User: What is the target, and where does the binder sit?

Advisor: It is a DUF2249 domain-containing protein from Pseudomonadota, possibly just one domain of it. The site is mostly helical, with hydrophobic side chains bordered by charged and polar ones.

User: Here is the target: MNNSHPHILLDVRGLEAPEPLERVLDALAVLPLGQRLCMLIDREPHPLYGILDNNHFQYQVATLPDHRYQILIWHKD

And the starting binder: MNESKKELKKAIIKALKAIKRVILKKMYEIDDELYENEDLDEDEREELKELYEIFLKMVNALFEIIKELS

Backbone model:
């Protein structure tokens, strides 16, 4: 049995652009090293990926049922 | 740092975030156009991609500056 680090959950479903990206970027600006952000969104946020790559984040994208995307984000180092 | 410098710093961050929000909205609009407009020709697609890349550079710079000021 193994508990992972708690995820900070950010549910931005139902919000109009650009609010989802604005909120996730605000959260990432203060995300501690070793902690993970879990973003839940109802549309794939293509603009986010270039920002994550440039700012040295790693991420995993999961396509879930019911038009949901779950994006897990953490500092690369 | 005195209170005047702290208040100026907060005001600058607020202004930079407002600019970032506008640019993010433009990036979403371009992304929607590229995905949904089947009538775009190759030259129009390239123009939108070039504009998108400029906005991406701007957002990346703003994100970094806001982090340094925070």
């Amino acid at each position: 049995m193994n508990n992972s680090h708690p995820h900070i959950l950010l549910d931005v479903r139902g919000l109009e652009a650009p609010e989802p990206l604005e909120r996730v970027l605000d959260a990432l600006a203060v995300l501690p090293l070793g902690q993970r952000l879990c973003m839940l969104i109802d549309r794939e946020p293509h603009p986010l990926y270039g920002i994550l790559d440039n700012n040295h984040f790693q991420y995993q994208v999961a396509t879930l049922p019911d038009h949901r995307y779950q994006i897990l984000i953490w500092h690369k180092d | 740092m005195n209170e005047s410098k702290k208040e100026l710093k907060k005001a600058i961050i607020k202004a930079l975030k407002a600019i970032k929000r506008v640019i993010l909205k433009k990036m979403y609009e371009i992304d929607d156009e590229l995905y949904e407009n089947e009538d775009l020709d190759e030259d129009e697609r390239e123009e939108l991609k070039e504009l998108y890349e400029i906005f991406l550079k701007m957002v990346n710079a703003l994100f970094e500056i806001i982090k340094e000021l925070s």

How do they meet?

Advisor: The binder's first helix lies against target P18, L21, E22, L25, D26, H46 and P47, and its second against L25, A29, I51, N54, N55 and F57. All structures and binding effects here come from computation rather than experiment. Substituted residues are the binder's; their contact partners are the target's.

User: R21 packs against target P18 and forms a salt bridge with E22; K67 rests on A29. Describe the change in predicted affinity from R21→I with K67→Y.

Advisor: Predicted affinity falls sharply. I21 keeps only packing against E22, and Y67 grazes A29. Losing the charge pair probably hurts, though either substitution could contribute.

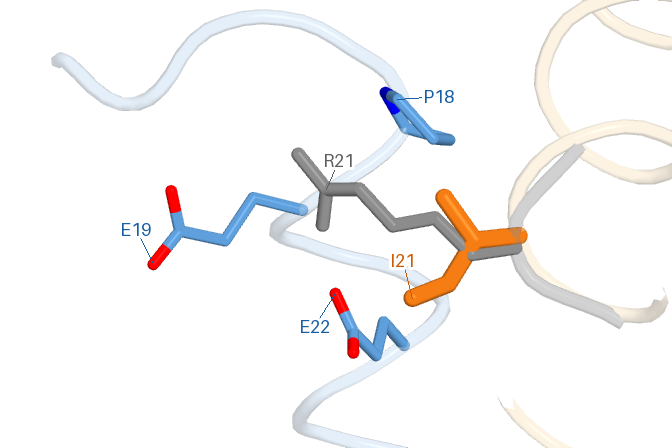
R21→I beside target P18, E19 and E22, with the old side chain gray, the new one orange and the target's residues blue. Here and below, any dashes link polar atoms that lie close in one sampled model; the text goes by what most predictions agree on, which may be fewer bonds.

User: L24 packs against target L21, E22 and L25; D31 touches P47 and hydrogen-bonds to H46. Are L24→K and D31→M expected to increase affinity?

Advisor: No; a large decrease is expected. The binder cannot be placed reliably, so new contacts are unknown. Putting a charge against leucines is a plausible cause.

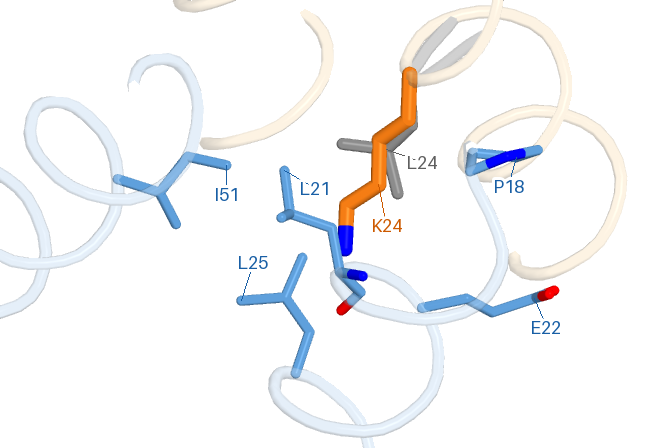
L24→K, overlaid on the earlier design's pose, near target L21, E22 and L25.

User: K17 forms a salt bridge with target D26. What verdict would you give K17→Y with K67→M, at the A29 contact?

Advisor: Unfavourable; predicted binding goes down. M67 still packs against A29, while Y17 touches and hydrogen-bonds to D26. A neutral hydroxyl may be a poor replacement for lysine's charge.

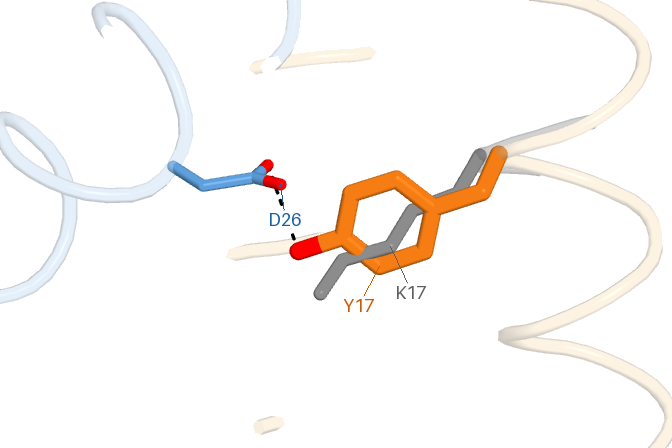
K17→Y beside target D26.

User: K25 lies against target P18, and R21 pairs with E22. Will R21→E and K25→L let the binder engage more strongly?

Advisor: No, less strongly, the predictions say. L25 keeps the P18 contact, but E21 puts a negative charge beside target E22, suggesting repulsion.

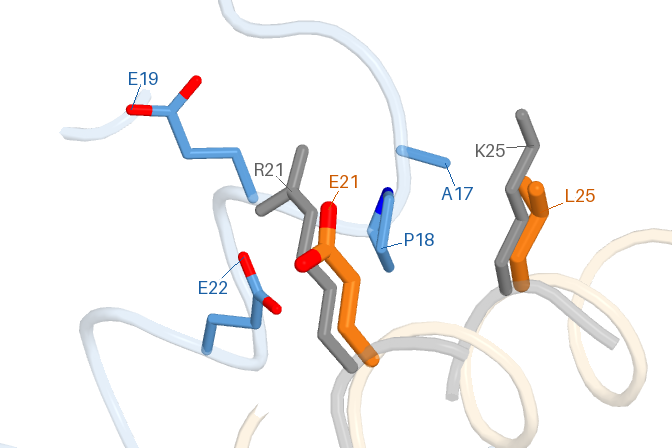
R21→E and K25→L near target P18, E19 and E22.

User: Y52 only brushes target H46 and P47. Does Y52→K with R21→M, at the E22 salt bridge, bring stronger binding than the working design?

Advisor: No, modelled binding weakens greatly. M21 packs against P18 and E19, and K52 finds no lasting partner. Binder K20 picks up a bridge to E22, apparently not enough to compensate, and binder D31 loses its hydrogen bond to H46.

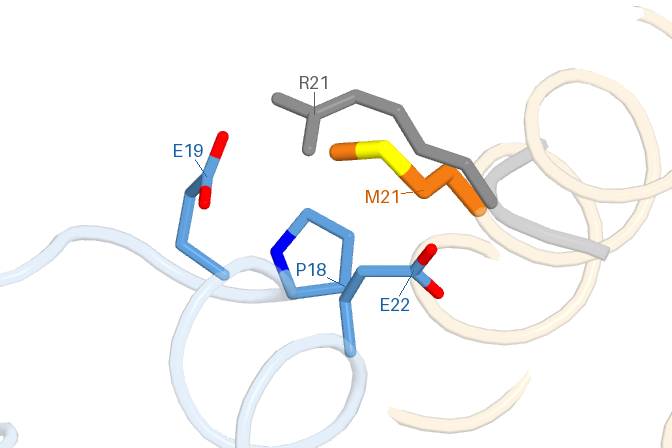
R21→M near target P18, E19 and E22.

User: Describe the predicted change from K17→H, at the D26 bridge, with Y52→T, at the edge of H46 and P47.

Advisor: Predicted affinity falls. H17 hardly reaches D26, and T52 has no stable contact. Histidine, shorter and mostly neutral, probably cannot stand in for lysine.

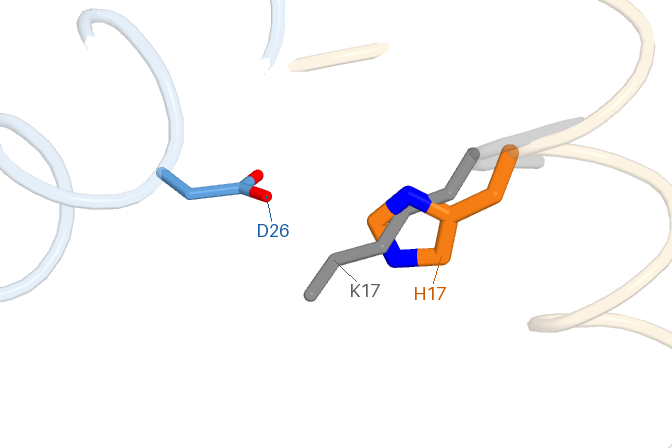
K17→H beside target D26.

User: N60 packs against target N54 and hydrogen-bonds to N55. Is N60→R with K17→F, at the D26 bridge, expected to increase affinity?

Advisor: No; a large decrease is expected. F17 only skims D26. R60 touches both asparagines and hydrogen-bonds to H56 and the N54 backbone. Binder M27 gains contact with I51, but binder F63 loses target L25, so the long arginine may disturb neighbouring packing.

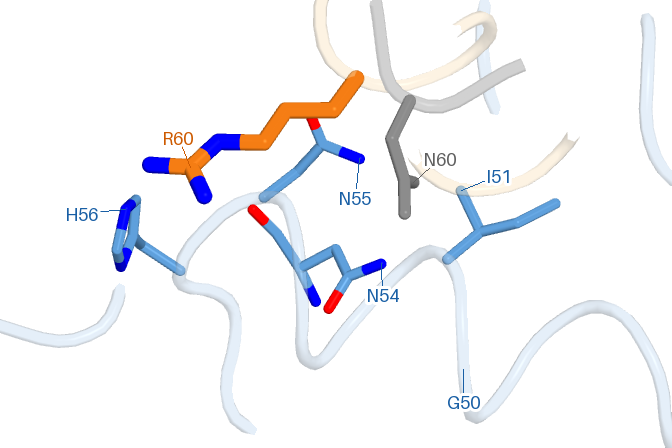
N60→R near target N54, N55 and H56.

User: What is your verdict on R21→S, at the P18 and E22 contacts, with Y52→F, which replaces a glancing contact with H46 and P47?

Advisor: Neutral; predicted binding is about flat, so the working design stays. S21 hydrogen-bonds to E22, and F52 packs against P47. A polar link to E22 may suffice, or the ring's packing may offset a loss.

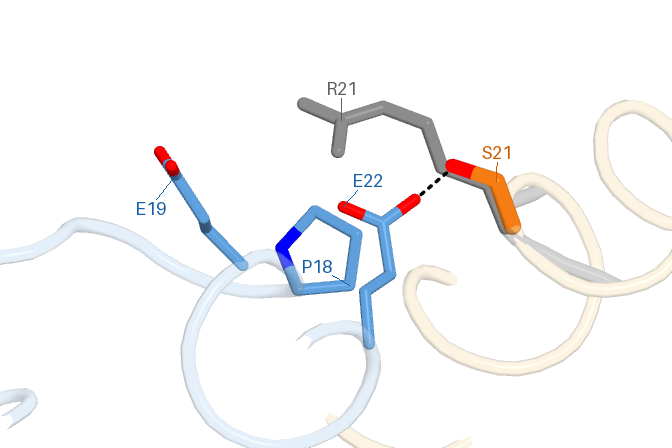
R21→S near target P18, E19 and E22.

User: Will K17→S and K67→G, replacing the lysines on target D26 and A29, let the binder engage more strongly?

Advisor: No, less strongly in the model. S17 merely grazes E22, and G67 makes no lasting contact. Both seem too short for their former partners, and glycine can also destabilise a helix.

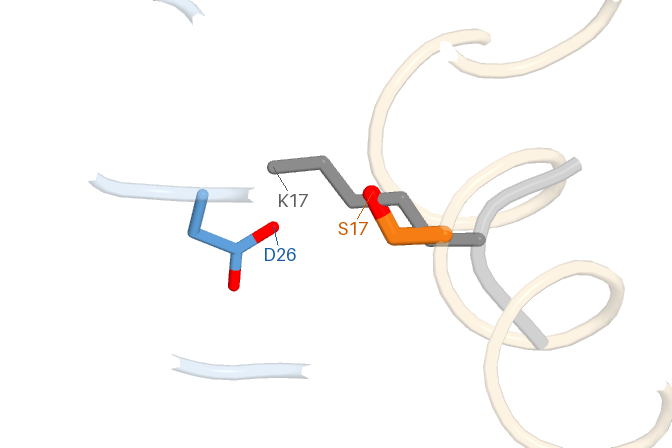
K17→S beside target D26.

User: V59 packs against target I51. Does V59→L with K17→E, opposite D26, bring stronger binding?

Advisor: No, predicted binding weakens greatly, although binder D31 gains a salt bridge to R43. L59 still touches I51, while E17 sits near the like charge of D26. Repulsion is a likely cause, and leucine's bulk may add to it.

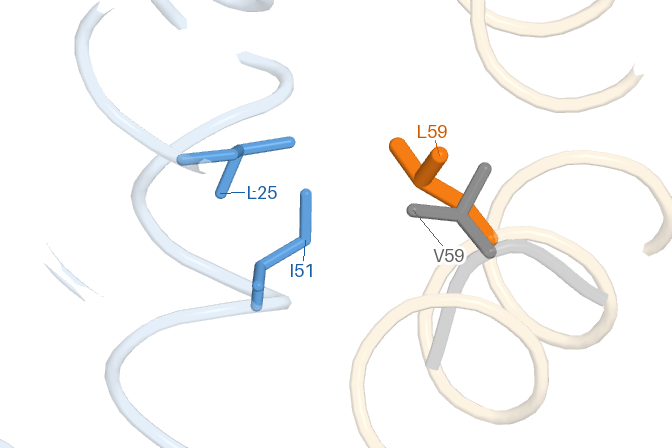
V59→L near target L25 and I51.

User: Y28 packs against target A17, P18 and L21; S70 has no regular partner. Describe the predicted change from Y28→V with S70→Q.

Advisor: Predicted affinity rises greatly, and this becomes the working design. V28 touches only A17, and Q70 brushes A29 and V30. These sparse contacts don't explain the gain. Removing the bulky ring may let the helix settle better, but neither substitution appears alone.

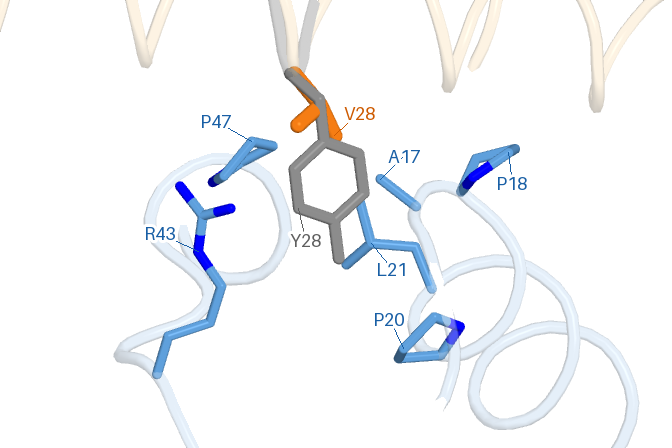
Y28→V near target A17, P18 and L21.

User: R21 now bridges both target E19 and E22, and D31 still contacts H46 and P47. Are R21→I and D31→F expected to increase affinity?

Advisor: No; a decrease is expected. I21 packs only against E22, and F31 against H46. Binder L24 gains P18, while binder Y35 loses H46. Trading polar links for hydrophobic contact probably suits these partners poorly.

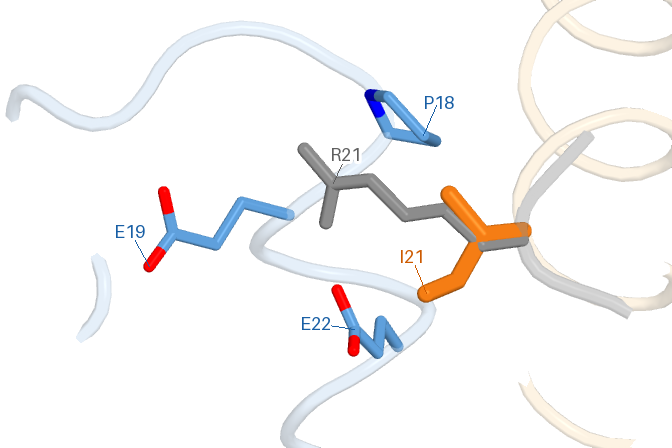
R21→I near target P18, E19 and E22.

User: F63 nestles among target L25, L28, A29, N55 and F57. What verdict would you give F63→H with D31→P, at H46 and P47?

Advisor: Strongly unfavourable; predicted binding goes far down. H63 retains only L25 and A29, and P31 has no stable partner. Again binder L24 gains P18 and Y35 loses H46. Histidine probably fills the largely hydrophobic pocket poorly, and proline may distort the first helix.

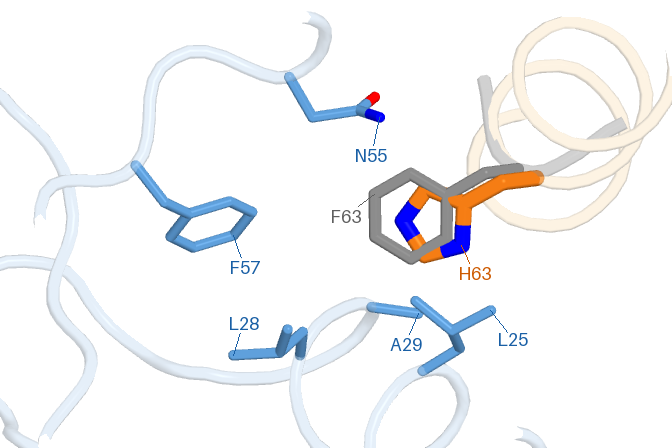
F63→H among target L25, L28, A29, N55 and F57.

User: Y35 rests on target H46, and L24 on L21, E22 and L25. Will L24→M and Y35→L let the binder engage more strongly?

Advisor: No, less strongly, by prediction. M24 keeps the same partners, whereas L35 scarcely reaches H46. That fading contact may be responsible, though methionine's flexibility could also cost something.

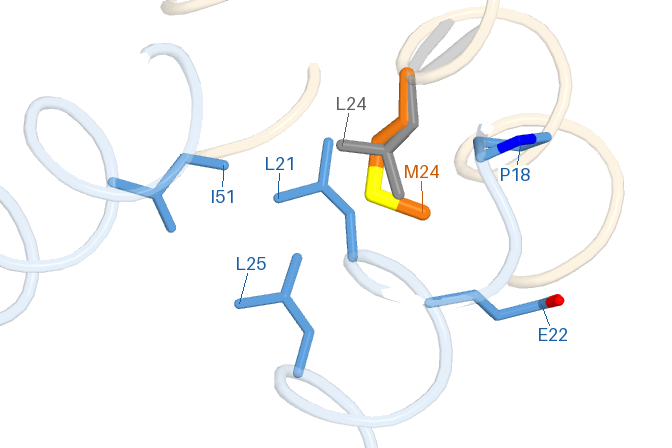
L24→M near target L21, E22 and L25.

User: K25 lies against target P18; E36 has no consistent contact. Do K25→R and E36→D bring stronger binding?

Advisor: No; predicted binding roughly matches the working design, which stays. R25 still packs against P18, and D36 remains unengaged. Both preserve charge, which probably explains the similarity.

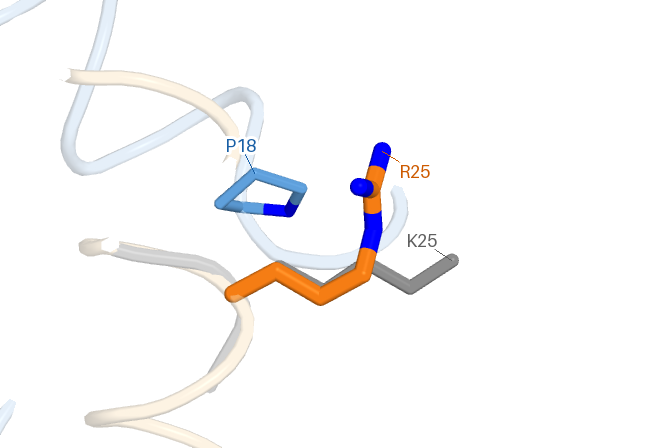
K25→R beside target P18.

User: Describe the predicted change from Y35→R, at the H46 contact, with N60→S, at N54 and N55.

Advisor: Predicted affinity rises, and both substitutions join the working design. R35 packs against and hydrogen-bonds to H46, which binder D31 releases. S60 hydrogen-bonds to N54 and, through a backbone bond, to N55; binder E64 also bonds to N55. This richer polar network may explain the gain, though the credit cannot be divided.

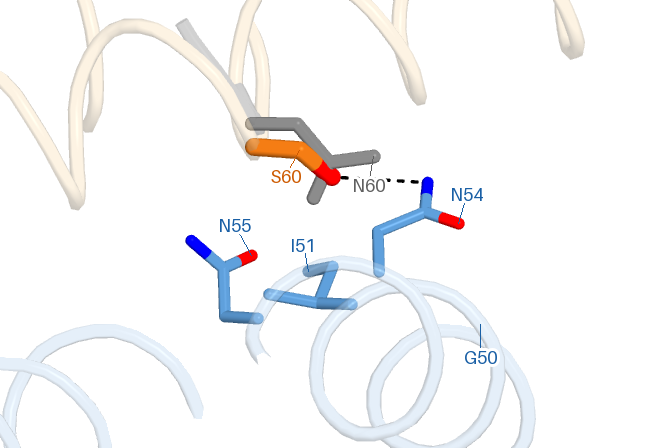
N60→S near target I51, N54 and N55.

User: V59 packs against target I51, and Q70 brushes A29 and V30. Are V59→A and Q70→T expected to increase affinity?

Advisor: No; essentially no change is expected, so neither is kept. A59 still reaches I51, and T70 has no lasting contact. Binder D31 regains H46, while binder R21 loses its E19 bridge and E64 its N55 bond. Neither valine's extra bulk nor those links seem essential.

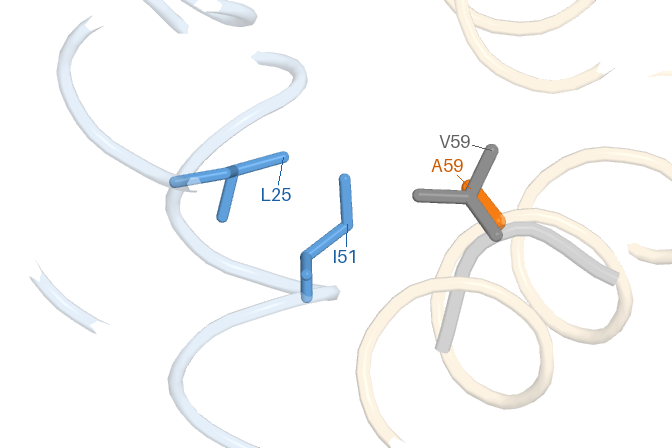
V59→A near target L25 and I51.

User: R21 bridges target E19 and E22, and E64 hydrogen-bonds to N55. What is your verdict on R21→H with E64→R?

Advisor: Neutral; predicted binding is about flat, and the working design stays. H21 packs against P18 and hydrogen-bonds to E22, R64 skims N54 and N55, and binder L24 gains P18. As with serine, a hydrogen bond to E22 may be enough.

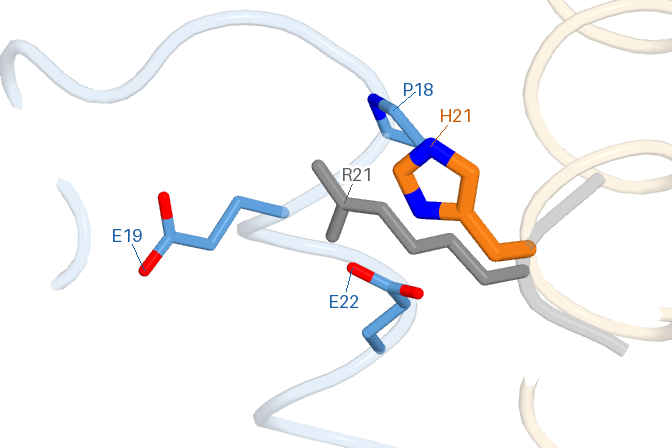
R21→H near target P18, E19 and E22.

User: Which design is best overall?

Advisor: The one carrying Y28→V, Y35→R, N60→S and S70→Q. It is predicted to bind far better than the start, with a confidently modelled interface.

Its sequence is: MNESKKELKKAIIKALKAIKRVILKKMVEIDDELRENEDLDEDEREELKELYEIFLKMVSALFEIIKELQ

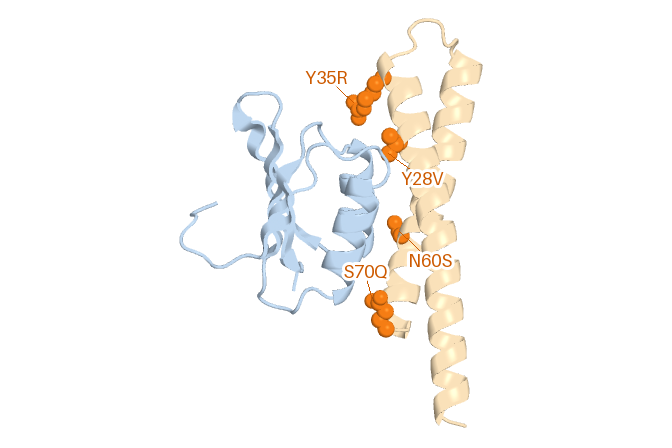
The final complex, with the target pale blue, the binder pale orange and side chains that differ from the start as orange spheres.

User: What does this target want from a binder?

Advisor: The substitutions come in pairs, so single-position lessons are inferences. The predictions favour a hydrophobic centre: binder L24 against target L21 and L25, F63 in the pocket by target L28 and F57, and valine or alanine at binder 59 against target I51. Smaller valine at binder 28 accompanies the largest gain.

Around that centre, they favour polar partners: arginine or another hydrogen-bond donor at binder 21 for target E22, R35 for target H46, and S60 for target N54 and N55. Binder K20 and D32 keep salt bridges to target D26 and R43. Every design replacing binder K17 fares worse, although its D26 bridge is absent from the final model.

The predictions argue against acids facing target E22 or D26, hydrophobic replacements at binder 21 or 31, proline within the first helix, a long arginine at 60, and charged or polar side chains at 24 and 63.